The surface that the binder covers is a patch of loops joined by one stretch of helix. Much of it is glycine-rich, leaving the target's backbone exposed, and several arginines and lysines give it positive charge. It belongs to the dinitrogenase iron-molybdenum cofactor biosynthesis domain-containing protein from an unclassified Candidatus Aminicenantes bacterium. The binder is a minibinder of 65 residues, built from three helices.

Target sequence: MRICFPTETAEGLRATLYGHFGSAPFFTLADTDTDLVEVRDNRGRVHAHGACHPVGALDGLGVQAVVCGGMGLRALERLEEAGIEVYRSAATTVEEALREIQDKKAERLTAEGACAQHKACR

Starting binder sequence: SLLRAFYREYRPYADAGEEALEYVIDYLVYQLYQRGQHRMARRFNRILDRRGGRAAFDLLRYLAQ

Modelled complex:
Amino acid sequence: MRICFPTETAEGLRATLYGHFGSAPFFTLADTDTDLVEVRDNRGRVHAHGACHPVGALDGLGVQAVVCGGMGLRALERLEEAGIEVYRSAATTVEEALREIQDKKAERLTAEGACAQHKACR
Amino acid sequence: SLLRAFYREYRPYADAGEEALEYVIDYLVYQLYQRGQHRMARRFNRILDRRGGRAAFDLLRYLAQ
């Protein structure tokens, strides 16, 4: 499974997770089937269309899942529409978050679950 | 305050398109809920739905003064 982590740096597995997925300076991509790790520089996308768009940042990368500390409801809905799974992690680094996913300890986020976070009786 | 800190971090997006601003504010709404500021979160959420990302970002800029 090819998993995308928003990261503050290009340090690979040791990189610190970044809070906002769409505006992350880097995306760190880990493939759990091949153990390959890639890093994409997202800093140059500030002026591009879709700079904060949750799906646009992933175009052409073959990502099947995203890991974050938290995500807005609209971003989550768009990732679900694109068939991309979202996992929540409170981990500090990519390798910690990846371990949580592989140990099946990471929380799967869904738009329905996030609606409860926004109070169902909005 | 949360609004002032958030505006300072995302001020470089002030000239971004509607879609980018929408997702910036979507993240603000998440953070407001996380911090228990539900009334403010709903305010931004409604403006985002009814008037779009530019209008919501302008509200953020105004309140962050």
């Amino acid at each position: 499974m090819r998993i995308c982590f928003p990261t503050e740096t290009a340090e690979g597995l040791r990189a610190t997770l970044y809070g906002h997925f769409g505006s992350a300076p880097f995306f760190t991509l880990a493939d759990t089937d091949t153990d390959l790790v890639e890093v994409r520089d997202n800093r140059g996308r500030v002026h591009a269309h879709g700079a904060c768009h949750p799906v646009g940042a992933l175009d052409g990368l073959g990502v099947q899942a995203v890991v974050c500390g938290g995500m807005g409801l609209r971003a989550l809905e768009r990732l679900e529409e694109a068939g991309i799974e979202v996992y929540r992690s409170a981990a500090t680094t990519v390798e910690e978050a990846l371990r949580e996913i592989q140990d099946k300890k990471a929380e799967r986020l869904t738009a329905e679950g996030a609606c409860a976070q926004h109070k169902a009786c909005r | 305050s949360l609004l002032r800190a958030f505006y300072r971090e995302y001020r470089p997006y002030a000239d971004a398109g509607e879609e980018a601003l929408e997702y910036v504010i979507d993240y603000l709404v998440y953070q407001l809920y996380q911090r228990g500021q539900h009334r403010m979160a709903r305010r931004f959420n409604r403006i985002l739905d009814r008037r779009g990302g530019r209008a919501a970002f302008d509200l953020l800029r105004y309140l962050a003064q």

On the target, the helical part of the site is Leu73, Arg74, Ala75 and Arg78. The loops around it include Tyr18 to His20, Gly50 to Pro54, Gly69 to Gly72 and a tail from His118 to Arg122. The starting binder reaches these mainly with helix 2, helped by helices 1 and 3.

Both the structures and the shifts in binding described here are computed: a model predicts each interface and scores it, and nothing has been measured. Each mutant is compared with the incumbent, the best design so far, which at first is the starting design.

## Y23Q, middle of helix 2

Q: Tyr23 of the binder is a large aromatic residue in the middle of helix 2. What happens when it becomes glutamine, which is polar but smaller and not aromatic?

A: Predicted affinity falls sharply, and the incumbent stays. Tyr23 lies against the target's Cys52, His53, Pro54, Arg74, Ala75 and Arg78, and hydrogen-bonds to Arg78. With Gln23 the model finds no placement it trusts, so new contacts can't be read. Glutamine probably can't fill the space that the aromatic ring covers.

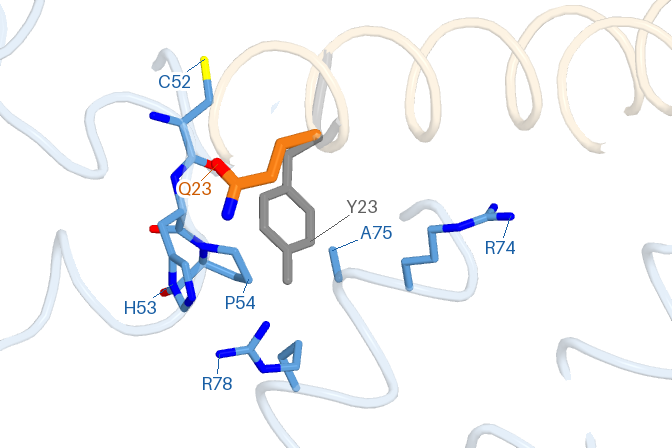
Y23Q laid onto the earlier design's pose, with the old side chain in gray, the new one in orange and the target's Cys52, His53, Pro54, Arg74, Ala75 and Arg78 in blue. In every panel, a dashed line is a polar contact in that particular model; the text goes by what most predictions agree on, which may be fewer bonds.

## E19G, start of helix 2

Q: Glu19 sits one helical turn before Tyr23 and carries a negative charge. Does the binder need that side chain, or will glycine do?

A: The mutant is predicted to bind about as well as the incumbent, which is kept. Glu19 hydrogen-bonds to His53, rests against it and forms a salt bridge with Arg78. Gly19 has no lasting contact with the target. Those interactions seem to add little overall, perhaps because they lie in a solvent-exposed spot.

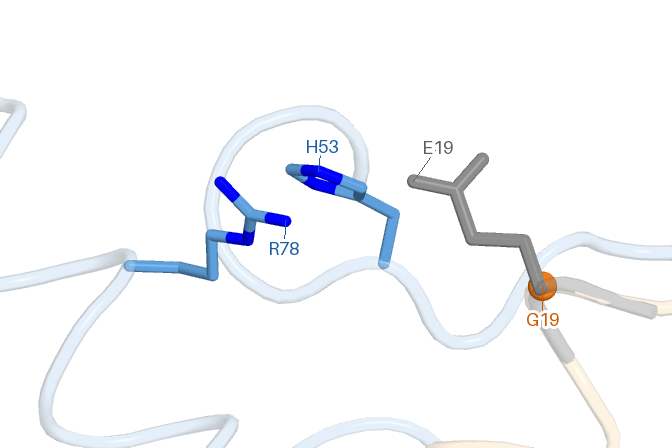
E19G, shown with His53 and Arg78 of the target.

## L21A, helix 2

Q: Leu21 is also in helix 2, among neighbors that face the target. What does trimming this greasy side chain to alanine do?

A: The mutant outperforms the incumbent in silico and replaces it, so L21A is carried forward. The contacts don't explain why. Neither Leu21 nor Ala21 has a steady contact with the target, and the one listed difference is a loss: the binder's Tyr10 no longer hydrogen-bonds to His20.

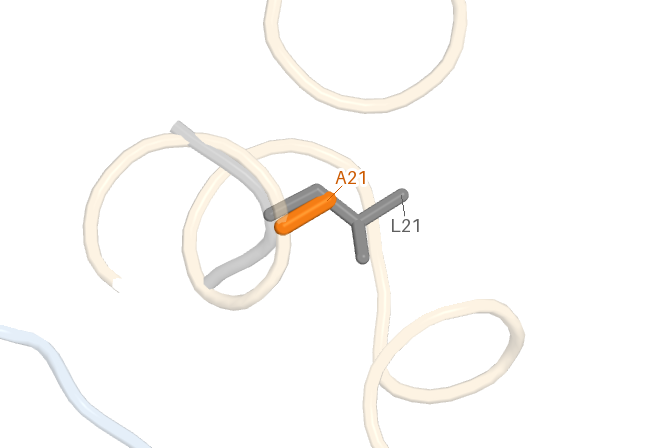
L21A, where no target residue is close enough to be drawn.

## D26F, middle of helix 2

Q: Asp26 is a short, negatively charged residue in helix 2. Could a large, greasy phenylalanine take its place?

A: The change is predicted to destabilize the complex badly, and the incumbent holds. Asp26 forms a salt bridge with Arg74, hydrogen-bonds to the backbone of Leu73, Arg74 and Ala75, and touches Gly72. The Phe26 mutant has no reliable predicted pose. Phenylalanine is bulkier and can make neither the salt bridge nor those hydrogen bonds, which likely accounts for much of the loss.

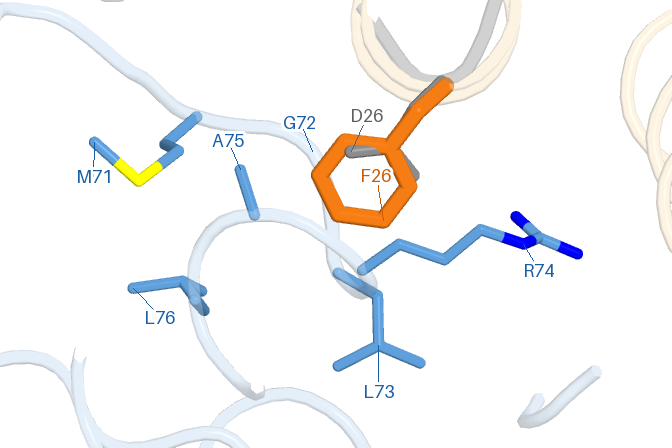
D26F laid onto the earlier design's pose, with Met71, Gly72, Leu73, Arg74, Ala75 and Leu76 of the target.

## E19R, start of helix 2

Q: Position 19 comes up again, this time with its charge reversed. How does arginine fare where glutamate was?

A: It is expected to be a much weaker binder, so the incumbent remains. In the incumbent, Glu19 rests against His53, and Arg19 still does. Tyr10 even gains a contact with Ser23. But Arg19 also brings a positive charge close to the target's Arg78, and repulsion between the two is the likely problem. That fits the glycine result: losing the negative charge costs little, while adding a positive one costs a lot.

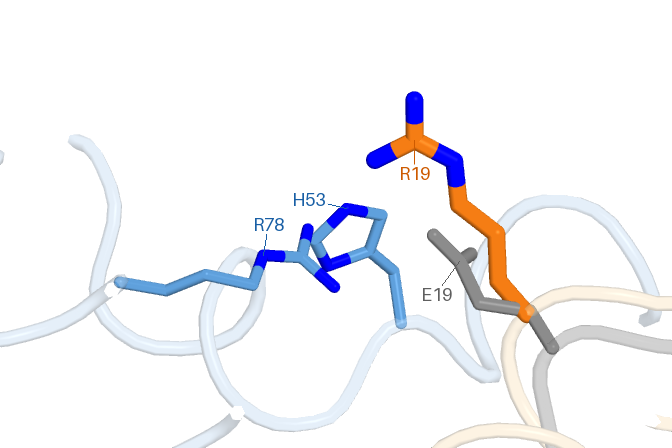
E19R, shown with His53 and Arg78 of the target.

## Y30P, later in helix 2

Q: Tyr30 lies further along helix 2. What if it becomes proline, a residue that fits poorly inside a helix?

A: Predicted affinity drops steeply, and the incumbent is unchanged. Tyr30 lies over Gly70 and Met71. For Pro30 the model offers no dependable pose. The mutant loses the aromatic side chain and probably also disturbs the helix that carries it, though this change alone can't separate the two effects.

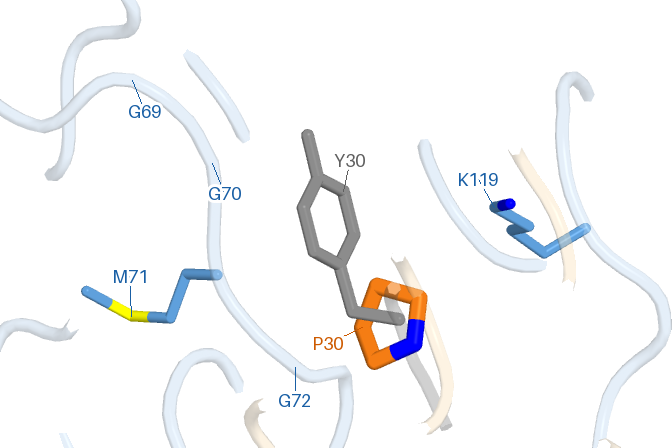
Y30P laid onto the earlier design's pose, with Gly69, Gly70, Met71, Gly72 and Lys119 of the target.

## L48W, helix 3

Q: Leu48 is a medium-sized greasy residue in helix 3. Is there room for tryptophan, which is much larger?

A: The mutant underperforms by a wide margin in silico, leaving the incumbent in place. Trp48 still lies against Arg74, as Leu48 does. Around it, however, Asp26 loses its salt bridge with Arg74 and Asn45 loses its hydrogen bond to the same arginine. The added bulk probably crowds out these partners.

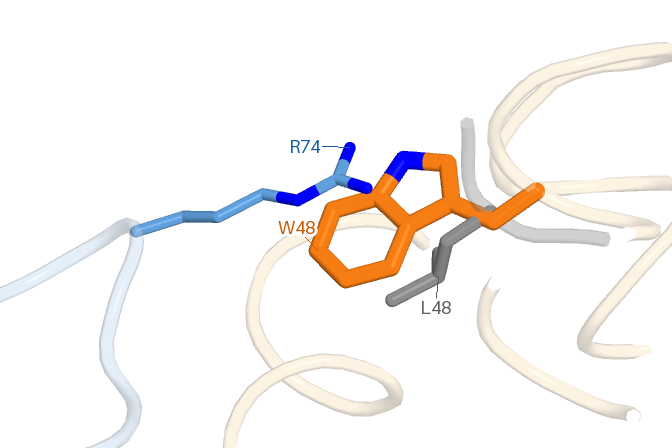
L48W, shown with Arg74 of the target.

## Y27F, middle of helix 2

Q: Phenylalanine is tyrosine without the hydroxyl group. Does Tyr27 in helix 2 need that group?

A: The loss is predicted to be large, and the incumbent stands. The listed contacts don't show why, since both Tyr27 and Phe27 lie against Gly19 and His20. In the starting design, though, the Tyr27 side chain also hydrogen-bonds to the backbone of Gly19. Phenylalanine can't do that, so the hydroxyl probably matters.

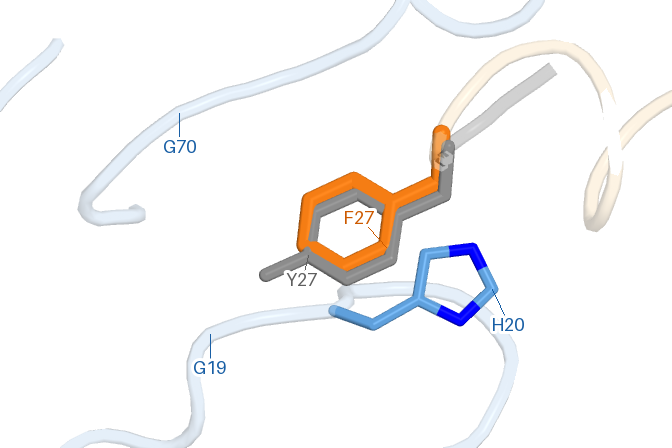
Y27F, shown with Gly19, His20 and Gly70 of the target.

## Y30G, later in helix 2

Q: Position 30 is now emptied instead, with glycine replacing Tyr30. What does the binder do without a side chain there?

A: It is expected to be a weaker binder, though the drop is smaller than with proline. The incumbent stays. Tyr30's contacts with Gly70 and Met71 disappear, and Gly30 puts nothing steady in their place. Losing the aromatic side chain seems to be costly in itself.

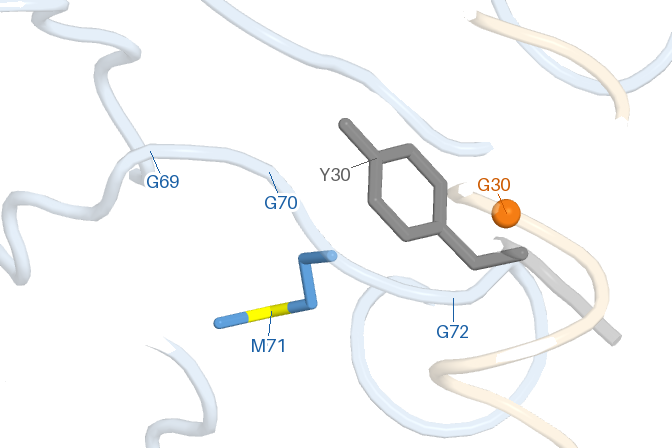
Y30G, shown with Gly69, Gly70, Met71 and Gly72 of the target.

## D26E, middle of helix 2

Q: Glutamate has the same charge as aspartate and is only slightly longer. Is Asp26 interchangeable with it?

A: Predicted affinity falls heavily, so the incumbent is kept. Asp26 combines its salt bridge to Arg74 with hydrogen bonds to the backbone of Leu73, Arg74 and Ala75. The Glu26 mutant yields no pose that can be trusted. Since the charge is the same, the extra length is the likely fault: this spot seems to need an acid, and a short one.

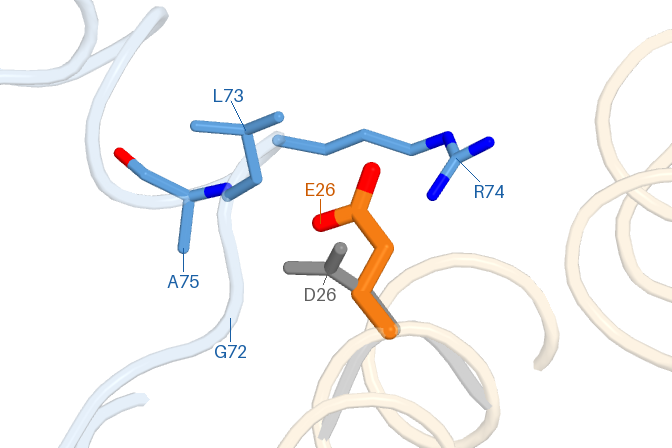
D26E laid onto the earlier design's pose, with Gly72, Leu73, Arg74 and Ala75 of the target.

## D49E, helix 3

Q: The same swap can be made at Asp49 in helix 3. Does the extra length matter here?

A: There is next to no predicted difference, and the incumbent is retained. Asp49 forms a salt bridge with Arg74, and so does Glu49. Either acid appears able to reach the arginine from here.

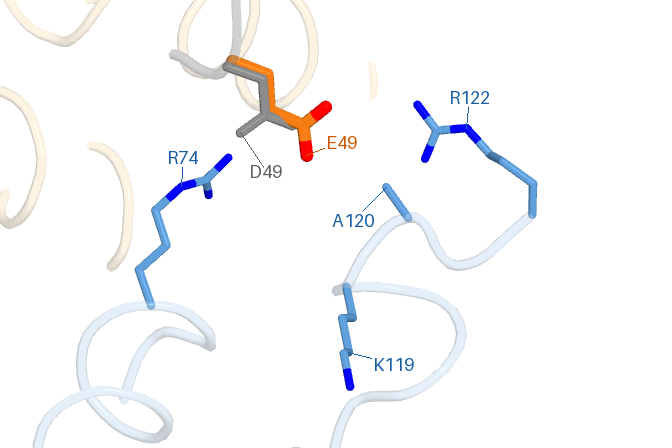
D49E, shown with Arg74, Lys119, Ala120 and Arg122 of the target.

## Y10V, helix 1

Q: Tyr10 is in helix 1. Can valine, small and purely greasy, stand in for it?

A: The change is predicted to destabilize the complex severely, and the incumbent survives. Tyr10 lies against His20, while Val10 has no steady contact with the target. Nearby, Tyr27 gains a contact with Met71 but loses the one with Gly19. Valine is probably too small, and it has neither an aromatic ring nor a polar group to offer.

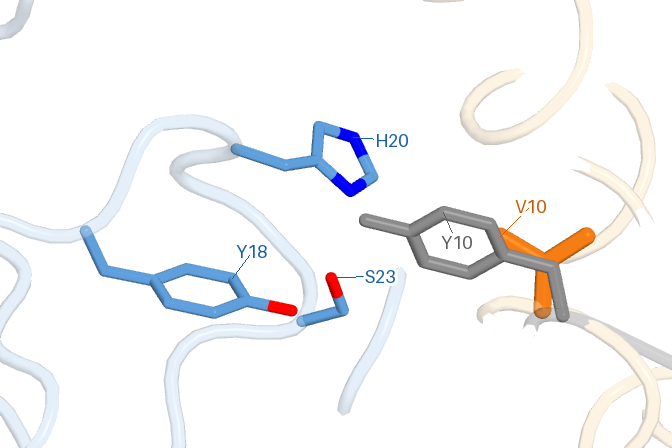
Y10V, shown with Tyr18, His20 and Ser23 of the target.

## A20G, start of helix 2

Q: Ala20 is already small. What follows from removing its last carbon to give glycine?

A: Predicted affinity hardly moves, and the incumbent stays. Ala20 rests against Cys52, whereas Gly20 makes only slight contact with Gly50 and Cys52. Glu22 gains a contact with Arg74 as Glu19 loses one with His53. These small shifts may roughly cancel.

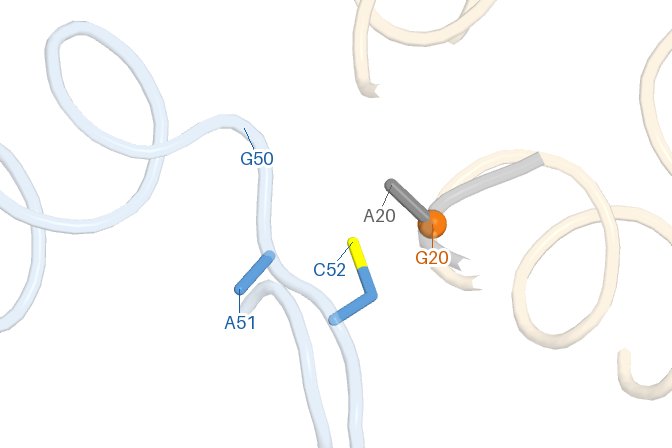
A20G, shown with Gly50, Ala51 and Cys52 of the target.

## L48D, helix 3

Q: Leu48 is near the positively charged Arg74. Would a negative charge, as in aspartate, suit it better?

A: The mutant is expected to be a far weaker binder, and the incumbent is unchanged. Leu48 lies against Arg74, but with Asp48 the model reaches no convincing pose. Opposite charge evidently doesn't rescue the predicted interface. Aspartate is smaller and polar, so the loss of leucine's greasy surface may be to blame.

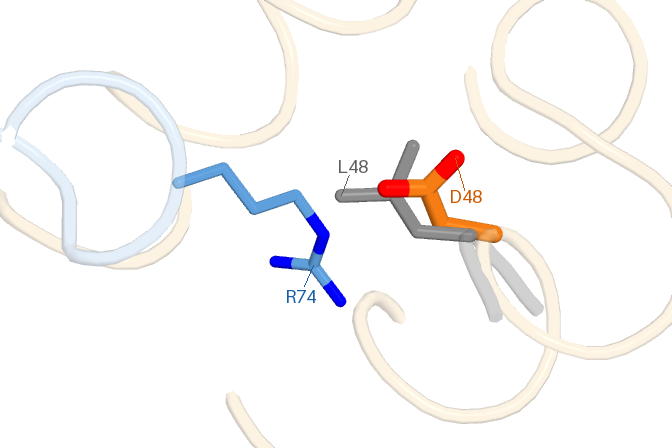
L48D laid onto the earlier design's pose, with Arg74 of the target.

## E22Y, helix 2

Q: Glu22 is a charged residue in helix 2. What does a large aromatic tyrosine bring instead?

A: The two designs come out level in silico, so the incumbent remains. Glu22 only grazes Arg74, while Tyr22 lies against it and hydrogen-bonds to it. At the same time Tyr23 loses its contact with Arg78, which may offset the gain.

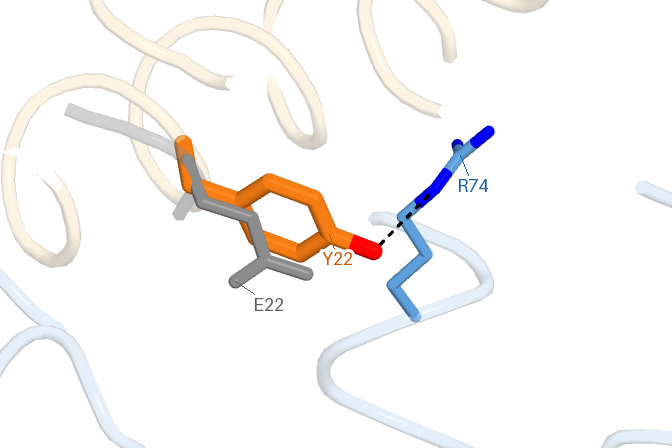
E22Y, shown with Arg74 of the target.

## Y13L, helix 1

Q: Tyr13 is in helix 1. Is its aromatic ring needed, or will leucine serve?

A: Leucine is predicted to do about equally well, and the incumbent is kept. Tyr13 touches Ser23 and Cys52. Leu13 keeps both and adds Val46, while Tyr23 loses its contact with Arg78. Greasy surface seems to be enough at this position.

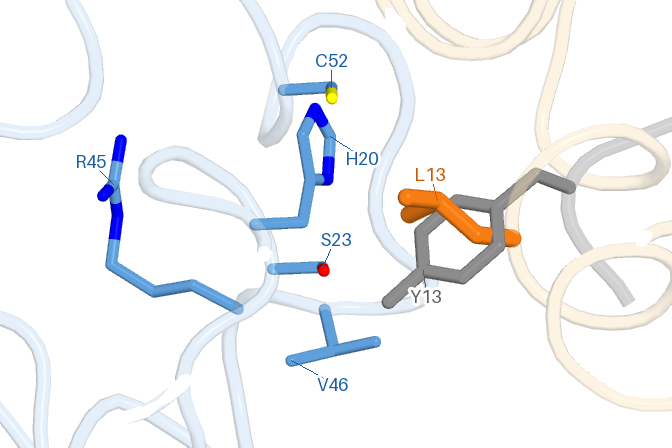
Y13L, shown with His20, Ser23, Arg45, Val46 and Cys52 of the target.

## Y27T, middle of helix 2

Q: Threonine has a hydroxyl group but no ring. Can it replace Tyr27?

A: Predicted affinity collapses, and the incumbent holds its place. Tyr27 lies against Gly19 and His20, and the Thr27 mutant has no pose worth relying on. Phenylalanine kept the ring and lost the hydroxyl; threonine does the reverse. Both fare very poorly, so the position probably needs the two together.

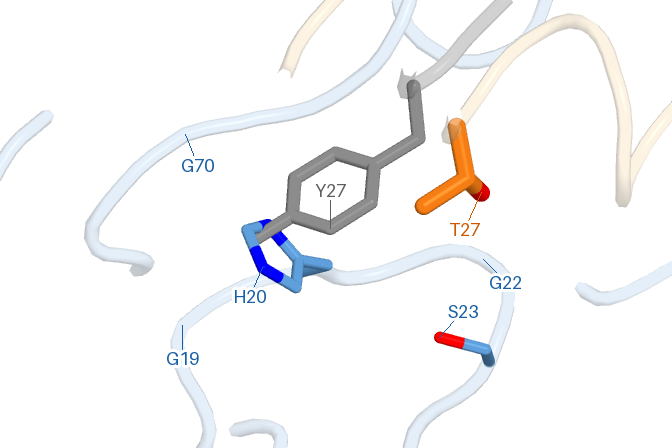
Y27T, shown with Gly19, His20, Gly22, Ser23 and Gly70 of the target.

## Y10H, helix 1

Q: Histidine is smaller than tyrosine, yet both aromatic and polar. How does it do at position 10?

A: It is predicted to stabilize the complex, and the mutant becomes the incumbent, now carrying L21A/Y10H. The contacts only partly explain this. Tyr10 lies against His20, while His10 makes light contact with Tyr18, His20 and Ser23. Glu22 also gains a contact with Arg74. Unlike valine, histidine keeps an aromatic, polar character, which may suit these neighbors.

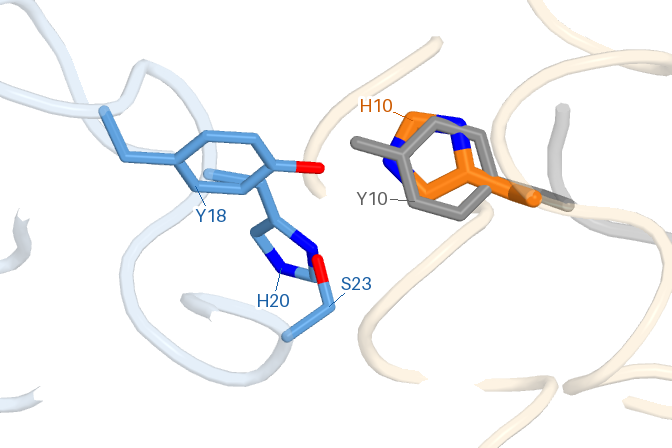
Y10H, shown with Tyr18, His20 and Ser23 of the target.

## The best design

The best design overall is the starting binder with L21A/Y10H. It is predicted to bind far better than the start, and the model is confident of its interface. Each change gave a predicted gain when it was added, but Y10H was tried only with L21A already present.

Final binder sequence: SLLRAFYREHRPYADAGEEAAEYVIDYLVYQLYQRGQHRMARRFNRILDRRGGRAAFDLLRYLAQ

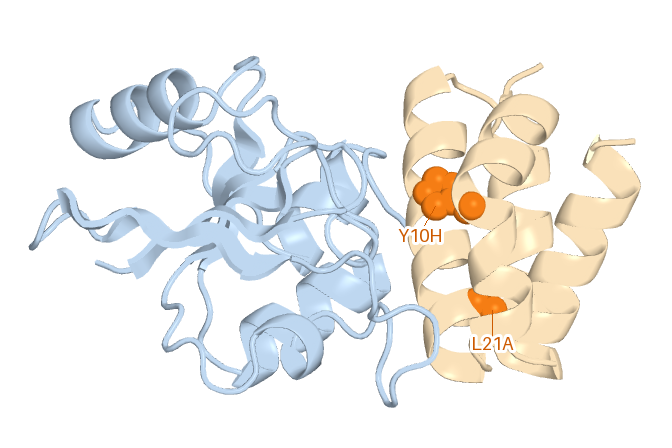
The whole final complex, with the target in pale blue, the binder in pale orange and the side chains that differ from the start as orange spheres.

## What this target wants from a binder

The predictions favor a binder that builds its interface around helix 2. Tyr23 should stay a large aromatic residue, covering the area from Cys52 to Arg78; glutamine is predicted to fail there. Position 26 favors aspartate specifically, because it pairs with Arg74 and hydrogen-bonds to the target's exposed backbone. Position 27 favors tyrosine, with both ring and hydroxyl, against Gly19 and His20. Position 30 also favors tyrosine, over Gly70 and Met71.

In helix 3, leucine suits position 48 better than something much larger or charged, and position 49 accepts either acid facing Arg74. In helix 1, position 10 favors histidine over tyrosine, and both over valine, while position 13 accepts tyrosine or leucine.

Other positions are more forgiving. Glycine is tolerated at 19 and 20, and tyrosine at 22. Alanine is favored at 21, for reasons the contacts don't reveal.

The main things to avoid are a positive charge near Arg78, proline within helix 2, and extra bulk beside Arg74, where it may disturb neighboring partners. Glu9, Tyr33, Gln34 and Asn45 also touch the target in the final model, but no change was tried at any of them, so their importance remains open.